The target is the HTH-type transcriptional regulator SinR from Bacteroidota: MLNFAFMDIKIKFGQKVKELRLEKGLSQEAFAHLAELDRTYISSIEKGDRNVSITVIEKIATALDIEITKLFEWKKE

The starting binder is an antibody Fv: VH: QVQLVQSGAEVKKPGASVKVSCKASGYTFTDYMMNWVRQAPRQGLEWMGMIGTLRGLARYAQKFKDRVTMTRDTSTSTVYMELSSLRSEDTAVYYCAREDYSREYGPALDYWGQGTLVTVSS VL: DIVMTQTPLSLSVTPGQPASISCRSSESLLDIDGNLYLYWYLHKPGQPPQLLIYLASNRYSGVPDRFSGSGSGTDFTLKISRVEAEDVGVYYCMQTFDILYTFGGGTKVEIK

Co-folded model of the target and the binder:
């Protein structure tokens, strides 16, 4: 399907971050603390409101204890 | 089946360090974080910290952060907890506990090691 | 740190009678996705702690249905509908809302 392919990349990334956080069973508060980021910044990332730096991407992957590439495994449909 | 097997009991003098190991089997080691919890005699459970086994990020309770180090070795599926500058009040049973991350359970401590008694005496 | 306060410190219960244990947190444990990050553990003498209740109200696998958890925000309760001899031990609540996890002080349950 083409609907996901036309979404803003910040929205795709934010949805994947939220998906992986919930798969890890983490609250936004715990996740933010673990990543050393503000909870409101995490919330904005998950909503797709932020263009994050590569350094922030690494903090997210480390906090989730996953490979960085998992953050970019977006669904196609 | 999930197993967490800890190293044996230790007797230490004040000022020494202790390093307790916890070997995991029966699951994919890097898919779960590991926690350390202790219980001193006639006291409650006390969370010490946790470590992500894939990337190695550790977080420690404020009480211990200056004296505890948690590490892992993915080649042996083993986590370690080292507590330095030991005092008599550090006499306790130390447990490793696996954190189940699943969406269903959230961060639950689902499987626990058998415990390691550390005795600190002069 | 989130402070977890359990009451009572101990319970002495006649076999077959109900028991109720309270746990209060210094901050809400409710996250934006609707989960309550509150857990109950039982620590029996000579055994490692065991998980009873996850996410405030869900029984872990193998836990008898006489155990139930409830709560909202900052106030949580573990109930045992009919206390049995094997339920003796110390019960702990634990929060995982923040990554610096904290246990309650524990509630010792004994049989009269």
């Amino acid at each position: 399907m083409l609907n996901f392919a036309f979404m803003d990349i910040k929205i795709k990334f934010g949805q994947k971050v939220k998906e992986l956080r919930l798969e890890k069973g983490l609250s936004q508060e715990a996740f933010a603390h673990l990543a050393e980021l503000d909870r409101t910044y995490i919330s904005s990332i998950e909503k797709g409101d932020r263009n994050v730096s590569i350094t922030v991407i690494e903090k997210i992957a480390t906090a989730l204890d996953i490979e960085i590439t998992k953050l970019f495994e977006w669904k196609k449909e | 089946q999930v197993q967490l097997v800890q190293s044996g009991a230790e007797v230490k003098k004040p000022g020494a360090s202790v390093k307790v190991s916890c070997k995991a089997s029966g699951y994919t080691f890097t898919d779960y974080m590991m926690n350390w919890v202790r219980q001193a005699p006639r006291q409650g459970l006390e969370w010490m910290g946790m470590i992500g086994t894939l990337r190695g990020l550790a977080r420690y309770a404020q009480k211990f952060k200056d004296r505890v180090t948690m590490t892992r070795d993915t080649s042996t599926s083993t986590v370690y907890m080292e507590l330095s500058s030991l005092r008599s009040e550090d006499t306790a049973v130390y447990y490793c506990a696996r954190e189940d991350y699943s969406r269903e359970y959230g961060p639950a401590l689902d499987y626990w090691g058998q415990g390691t008694l550390v005795t600190v005496s002069s | 740190d989130i402070v977890m306060t359990q009451t009572p410190l101990s319970l002495s219960v006649t076999p077959g009678q109900p028991a109720s244990i309270s746990c209060r947190s210094s901050e809400s444990l409710l996250d934006i996705d609707g989960n309550l990050y509150l857990y109950w553990y039982l620590h029996k003498p000579g055994q490692p702690p065991q998980l009873l209740i996850y996410l405030a109200s869900n029984r872990y696998s193998g836990v008898p249905d006489r155990f139930s958890g409830s709560g909202s925000g900052t106030d949580f309760t573990l109930k045992i509908s009919r206390v049995e001899a094997e339920d003796v031990g110390v019960y702990y609540c634990m929060q995982t809302f923040d990554i610096l996890y904290t246990f309650g002080g524990g509630t010792k349950v004994e049989i009269k």

The site spans target residues K18 to E36 and E58 to I68, where helices and loops offer charged side chains, exposed backbone and the hydrophobic L22, L26 and L34. Binder residues carry a VH or VL label, unlabelled residues are the target's, and numbering is sequential along each chain. All structures and binding effects here are computed, not measured. Each variant is compared with its parent, the best design so far.

## Variant 1

Are VH M33W, VH L57A and VL L36T bad news for binding?

Result: No, predicted binding rises sharply, and this becomes the parent. Methionine at VH 33 only grazes the target, whereas tryptophan rests against L26, L34 and D65. VH A57 gives up packing against L34 and T62, and VL 36 makes no lasting contact either way. The large ring plausibly covers the leucines better, but the three mutations share the credit.

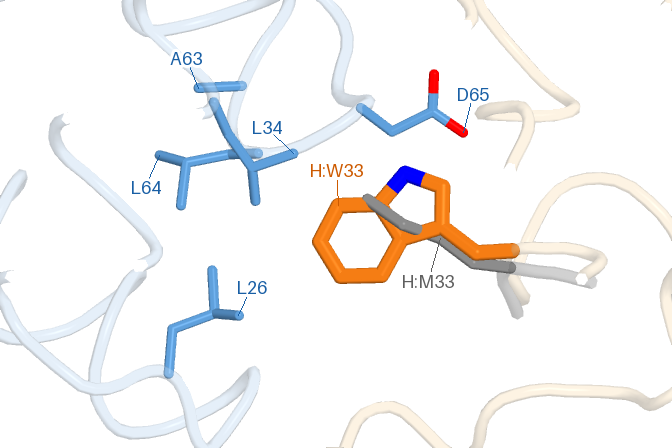
VH M33W near L26, L34 and D65, with the old side chain gray, the new one orange and target residues blue. These views use one predicted model apiece and draw its polar contacts as dashes; only those that persist from model to model count as bonds in the text.

## Variant 2

Can VH W33D, VH R55Y and VH S102N be regarded as beneficial?

Result: No, they are predicted to be highly detrimental. No reliable pose emerges. Possible causes are putting an acid near D65 and removing VH R55, which pairs with E58 and hydrogen-bonds to T62, D65 and I66.

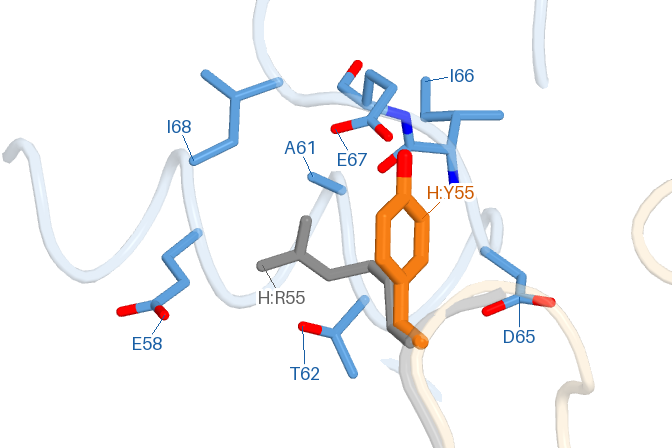
VH R55Y laid onto the parent's pose, near E58, T62 and D65.

## Variant 3

Does pairing VH W33F with VH S102N gain or lose affinity?

Result: It loses predicted affinity. The smaller ring keeps D65 but misses L26 and L34, VH N102 only brushes E23, and hydrogen bonds to the E23 and G25 backbone disappear. Either mutation could be responsible.

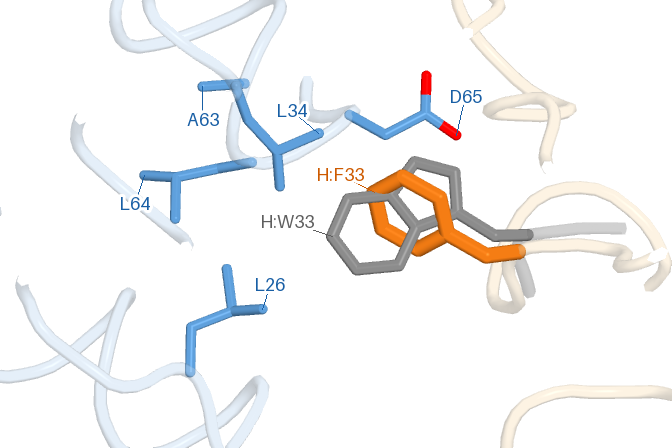
VH W33F near L26, L34 and D65.

## Variant 4

Does VH P107F spell trouble for binding?

Result: Yes, modelled binding suffers badly. Proline sits against G25, while phenylalanine finds no stable partner. VH Y101 moves from K24 to E23 and VH R103 leaves L22. New backbone bonds form, but the proline probably supports a better-fitting CDR-H3 shape.

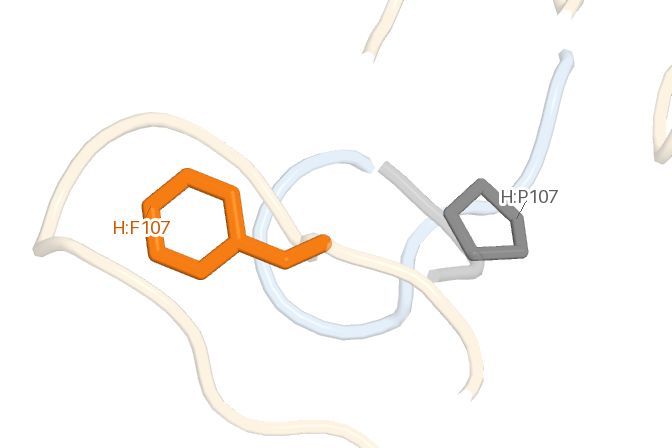
VH P107F, with the parent laid onto the new pose.

## Variant 5

Does VL F97L count as a benefit?

Result: No, it is computed to be inconsequential. Leucine loses packing against S27 but keeps E29 and the backbone-mediated bonds to S27 and A30, so the ring seems dispensable.

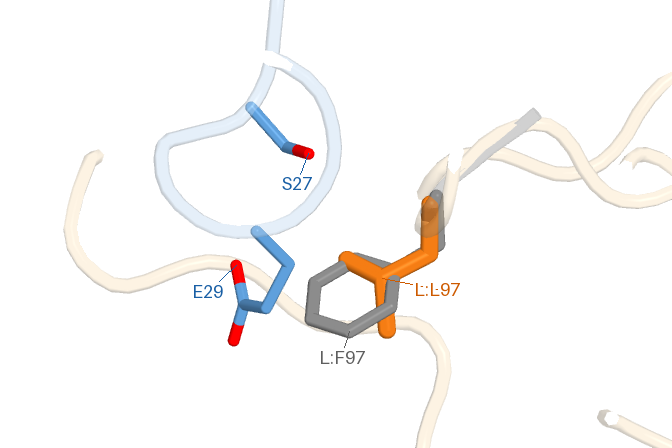
VL F97L near S27 and E29.

## Variant 6

Is affinity gained or lost with VL D33N and VL I99W?

Result: Much predicted affinity is lost. Neutralizing VL D33 removes salt bridges to K18 and R21. The tryptophan keeps L34 and trades H33 for L26 and A30, while CDR-L1 loses hold of Q28. Lost charge and added bulk may both contribute.

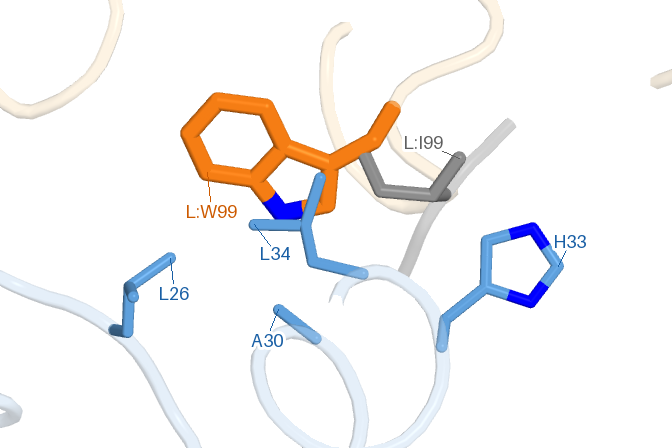
VL I99W near L26, A30, H33 and L34.

## Variant 7

Are VH R59V and VL D33L bad news?

Result: Yes, predicted binding suffers greatly, and no dependable pose remains. The replaced side chains form salt bridges in the parent, VH R59 with E36 and VL D33 with K18 and R21. Neither hydrophobic substitute can do that.

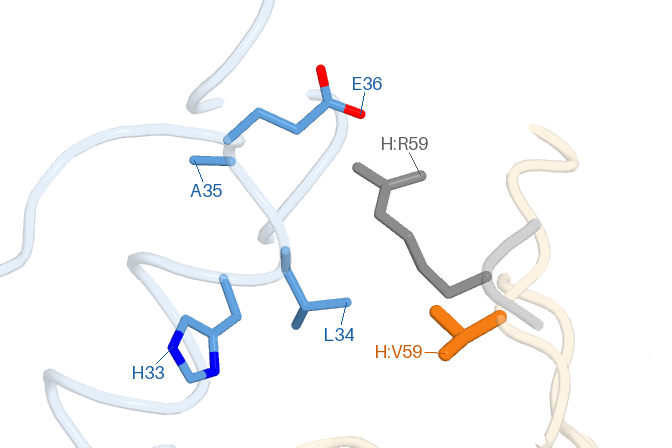
VH R59V near L34 and E36.

## Variant 8

Can VH R59F with VH Y101Q be called beneficial?

Result: Yes, the pair is predicted to be beneficial and carries forward. VH F59 stays against L34, giving up a hydrogen bond to its backbone and the E36 salt bridge, which thus appears optional. VH Q101 keeps K24 and adds L26, and neighboring VH S102 gains a backbone bond to K24. The two contributions cannot be separated.

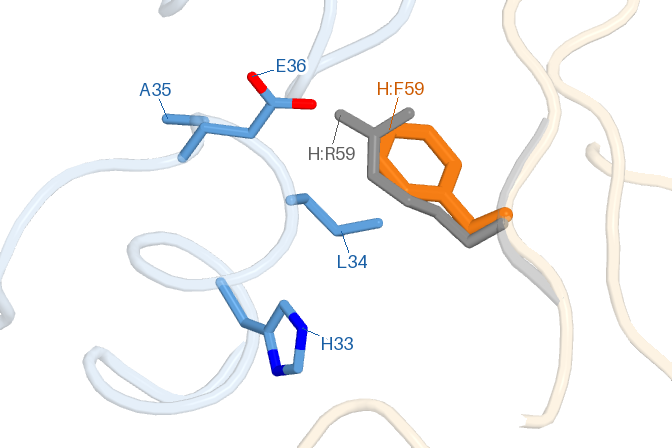
VH R59F near L34 and E36.

## Variant 9

Does VH S102N alone gain or lose affinity?

Result: It loses heavily in computed affinity. The backbone bond to K24 breaks, asparagine merely skims E23, and VH Q101 leaves L26. The small serine probably lets the loop lie close to the target.

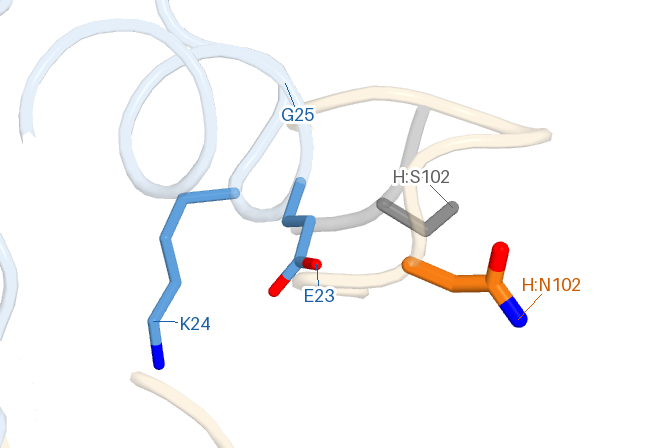
VH S102N near E23, K24 and G25.

## Variant 10

Do VH F59M, VH R103F and VH P107N hurt binding?

Result: Yes, modelled binding falls steeply. VH M59 keeps L34, and VH F103 keeps L22 but drops the backbone bond to E23. VH N107 bonds to the K24 and G25 backbone, yet VH S102 and VL Y37 lose their bonds there. The new contacts apparently fail to make up for the old network.

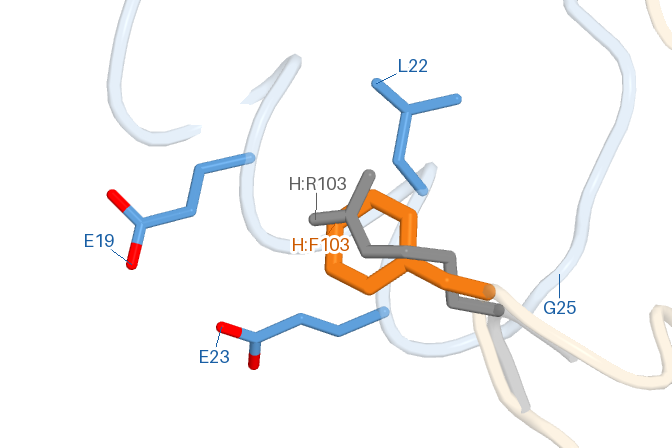
VH R103F near L22 and E23.

## Variant 11

Is VL L100P beneficial for engaging the target?

Result: Yes, it improves predicted binding and joins the parent. Leucine hardly reaches H33 and proline has no persistent contact, so contacts do not explain the gain. Proline might stiffen CDR-L3.

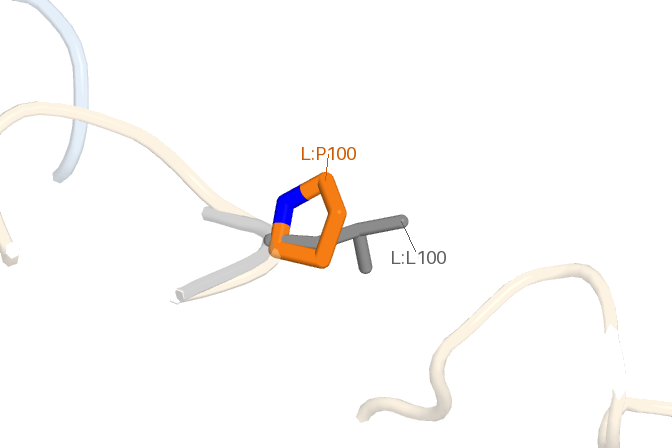
Close-up of VL L100P.

## Variant 12

Do VH G52N, VL D31E and VL T96V raise or lower affinity?

Result: They lower expected affinity drastically, leaving no trustworthy pose. In the parent, VL D31 pairs with R21, touches S27 and bonds to the Q28 backbone, an arrangement a longer acid may not fit. VH G52 and VL T96 lie at the edge of contact, and their replacements may also matter.

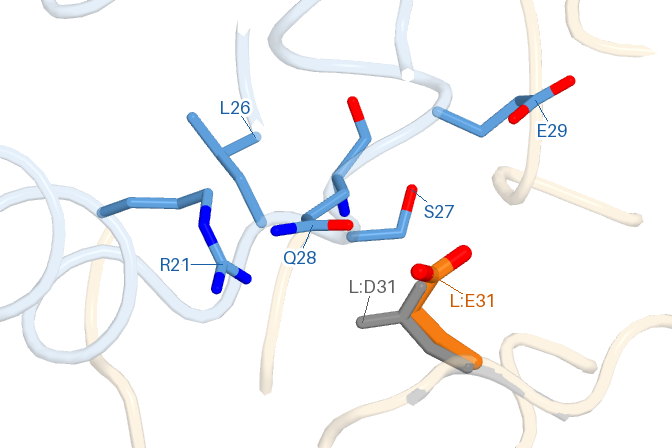
VL D31E laid onto the parent's pose, near R21, S27 and Q28.

## Variant 13

Is VH R55N bad news for binding?

Result: Yes, predicted binding suffers severely. Arginine engages E58, A61, T62, D65 and I66. With asparagine, the pose shifts and this position meets K47 instead. Arginine's reach and charge probably anchor this side of the interface.

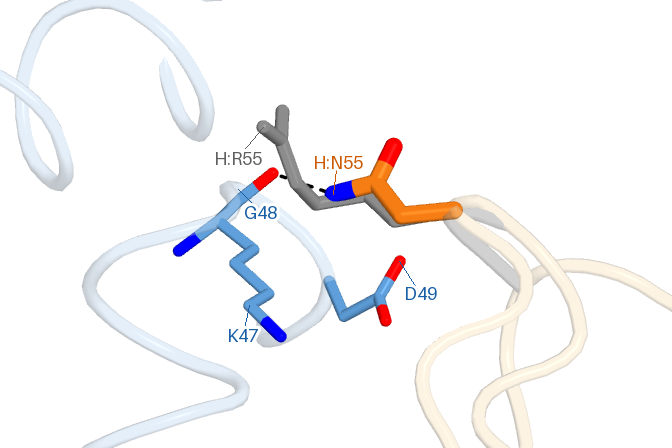
VH R55N near K47, with the parent laid onto the new pose.

## Variant 14

Can VH G52A with VH R103L be considered helpful?

Result: No, the pair is computed to be strongly detrimental. Alanine adds packing against D65 and leucine retains L22, but the E23 backbone bond goes, as does the salt bridge from VH R55 to E58. Even a methyl group may crowd CDR-H2, although neither mutation is tested alone.

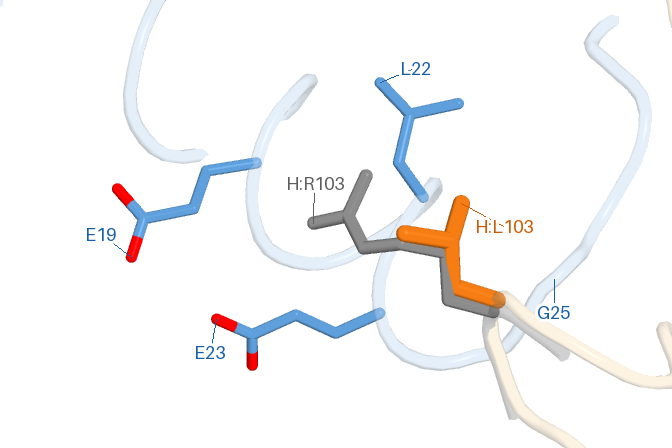
VH R103L near L22 and E23.

## Variant 15

Does VH T30Y gain or lose affinity?

Result: Neither; predicted affinity is about the same, and the parent stays. Both side chains only graze D65, suggesting a peripheral position with room to spare.

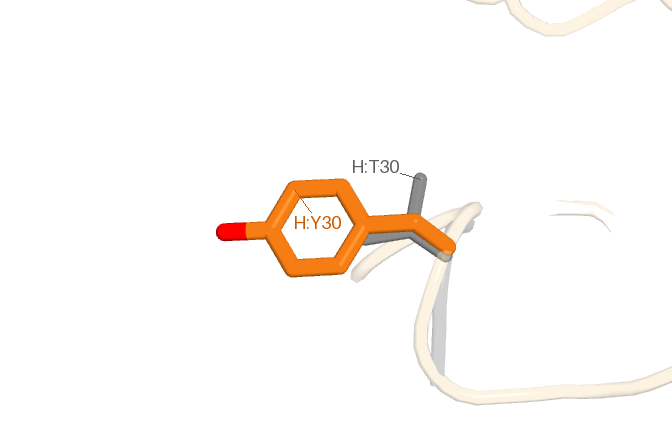
Close-up of VH T30Y.

## Variant 16

Do VH L54N and VH S102P spell trouble?

Result: Yes, modelled binding drops sharply. VH N54 holds D65 but loses the leucine's contact with I66. At VH 102, proline lacks an amide hydrogen and restricts the backbone, which may explain why the K24 bond vanishes and VH R103 releases L22 and E23. Either mutation could drive the loss.

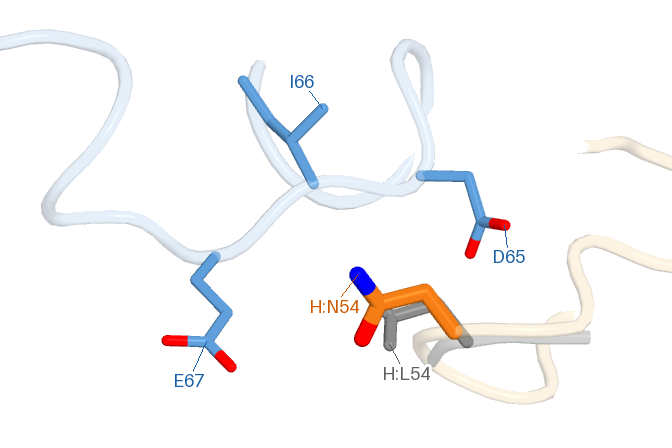
VH L54N near D65 and I66.

## What the predictions favor

The best design is variant 11, predicted to bind far better than the start. It carries VH M33W, VH L57A, VH R59F, VH Y101Q, VL L36T and VL L100P: VH: QVQLVQSGAEVKKPGASVKVSCKASGYTFTDYWMNWVRQAPRQGLEWMGMIGTLRGAAFYAQKFKDRVTMTRDTSTSTVYMELSSLRSEDTAVYYCAREDQSREYGPALDYWGQGTLVTVSS VL: DIVMTQTPLSLSVTPGQPASISCRSSESLLDIDGNTYLYWYLHKPGQPPQLLIYLASNRYSGVPDRFSGSGSGTDFTLKISRVEAEDVGVYYCMQTFDIPYTFGGGTKVEIK

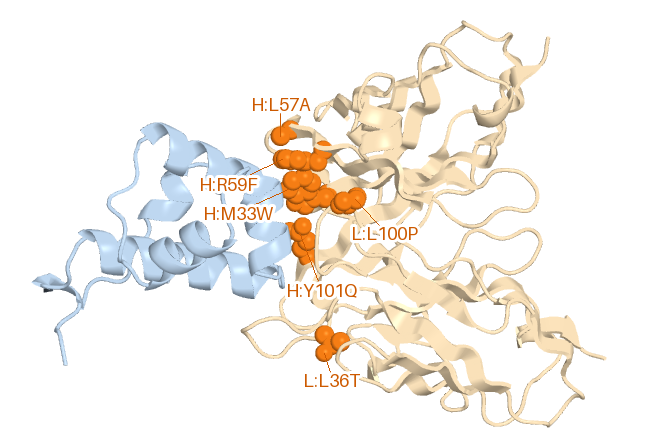
The final complex, with the target pale blue, the binder pale orange and side chains that differ from the start as orange spheres.

The predictions favor hydrophobic cover for L34, supplied by VH W33, VH M50, VH F59 and VL I99. Complementary charges flank it: a long, positive arginine at VH 55 for E58, and short acids at VL 31 and VL 33 for R21. Along E23 to S27 they favor hydrogen bonds to the target backbone, from a small VH S102, VH R103 and VL Y37, with VH Q101 packing alongside. Prolines suit VH 107 and VL 100, perhaps by shaping their loops.

VH 30 and VL 97 tolerate the replacements tried. The clearest things to avoid are a short neutral side chain at VH 55, asparagine at VH 102 and a bulky ring at VH 107. Combined mutations also argue, less directly, against shrinking VH W33 or removing the charge at VL 33.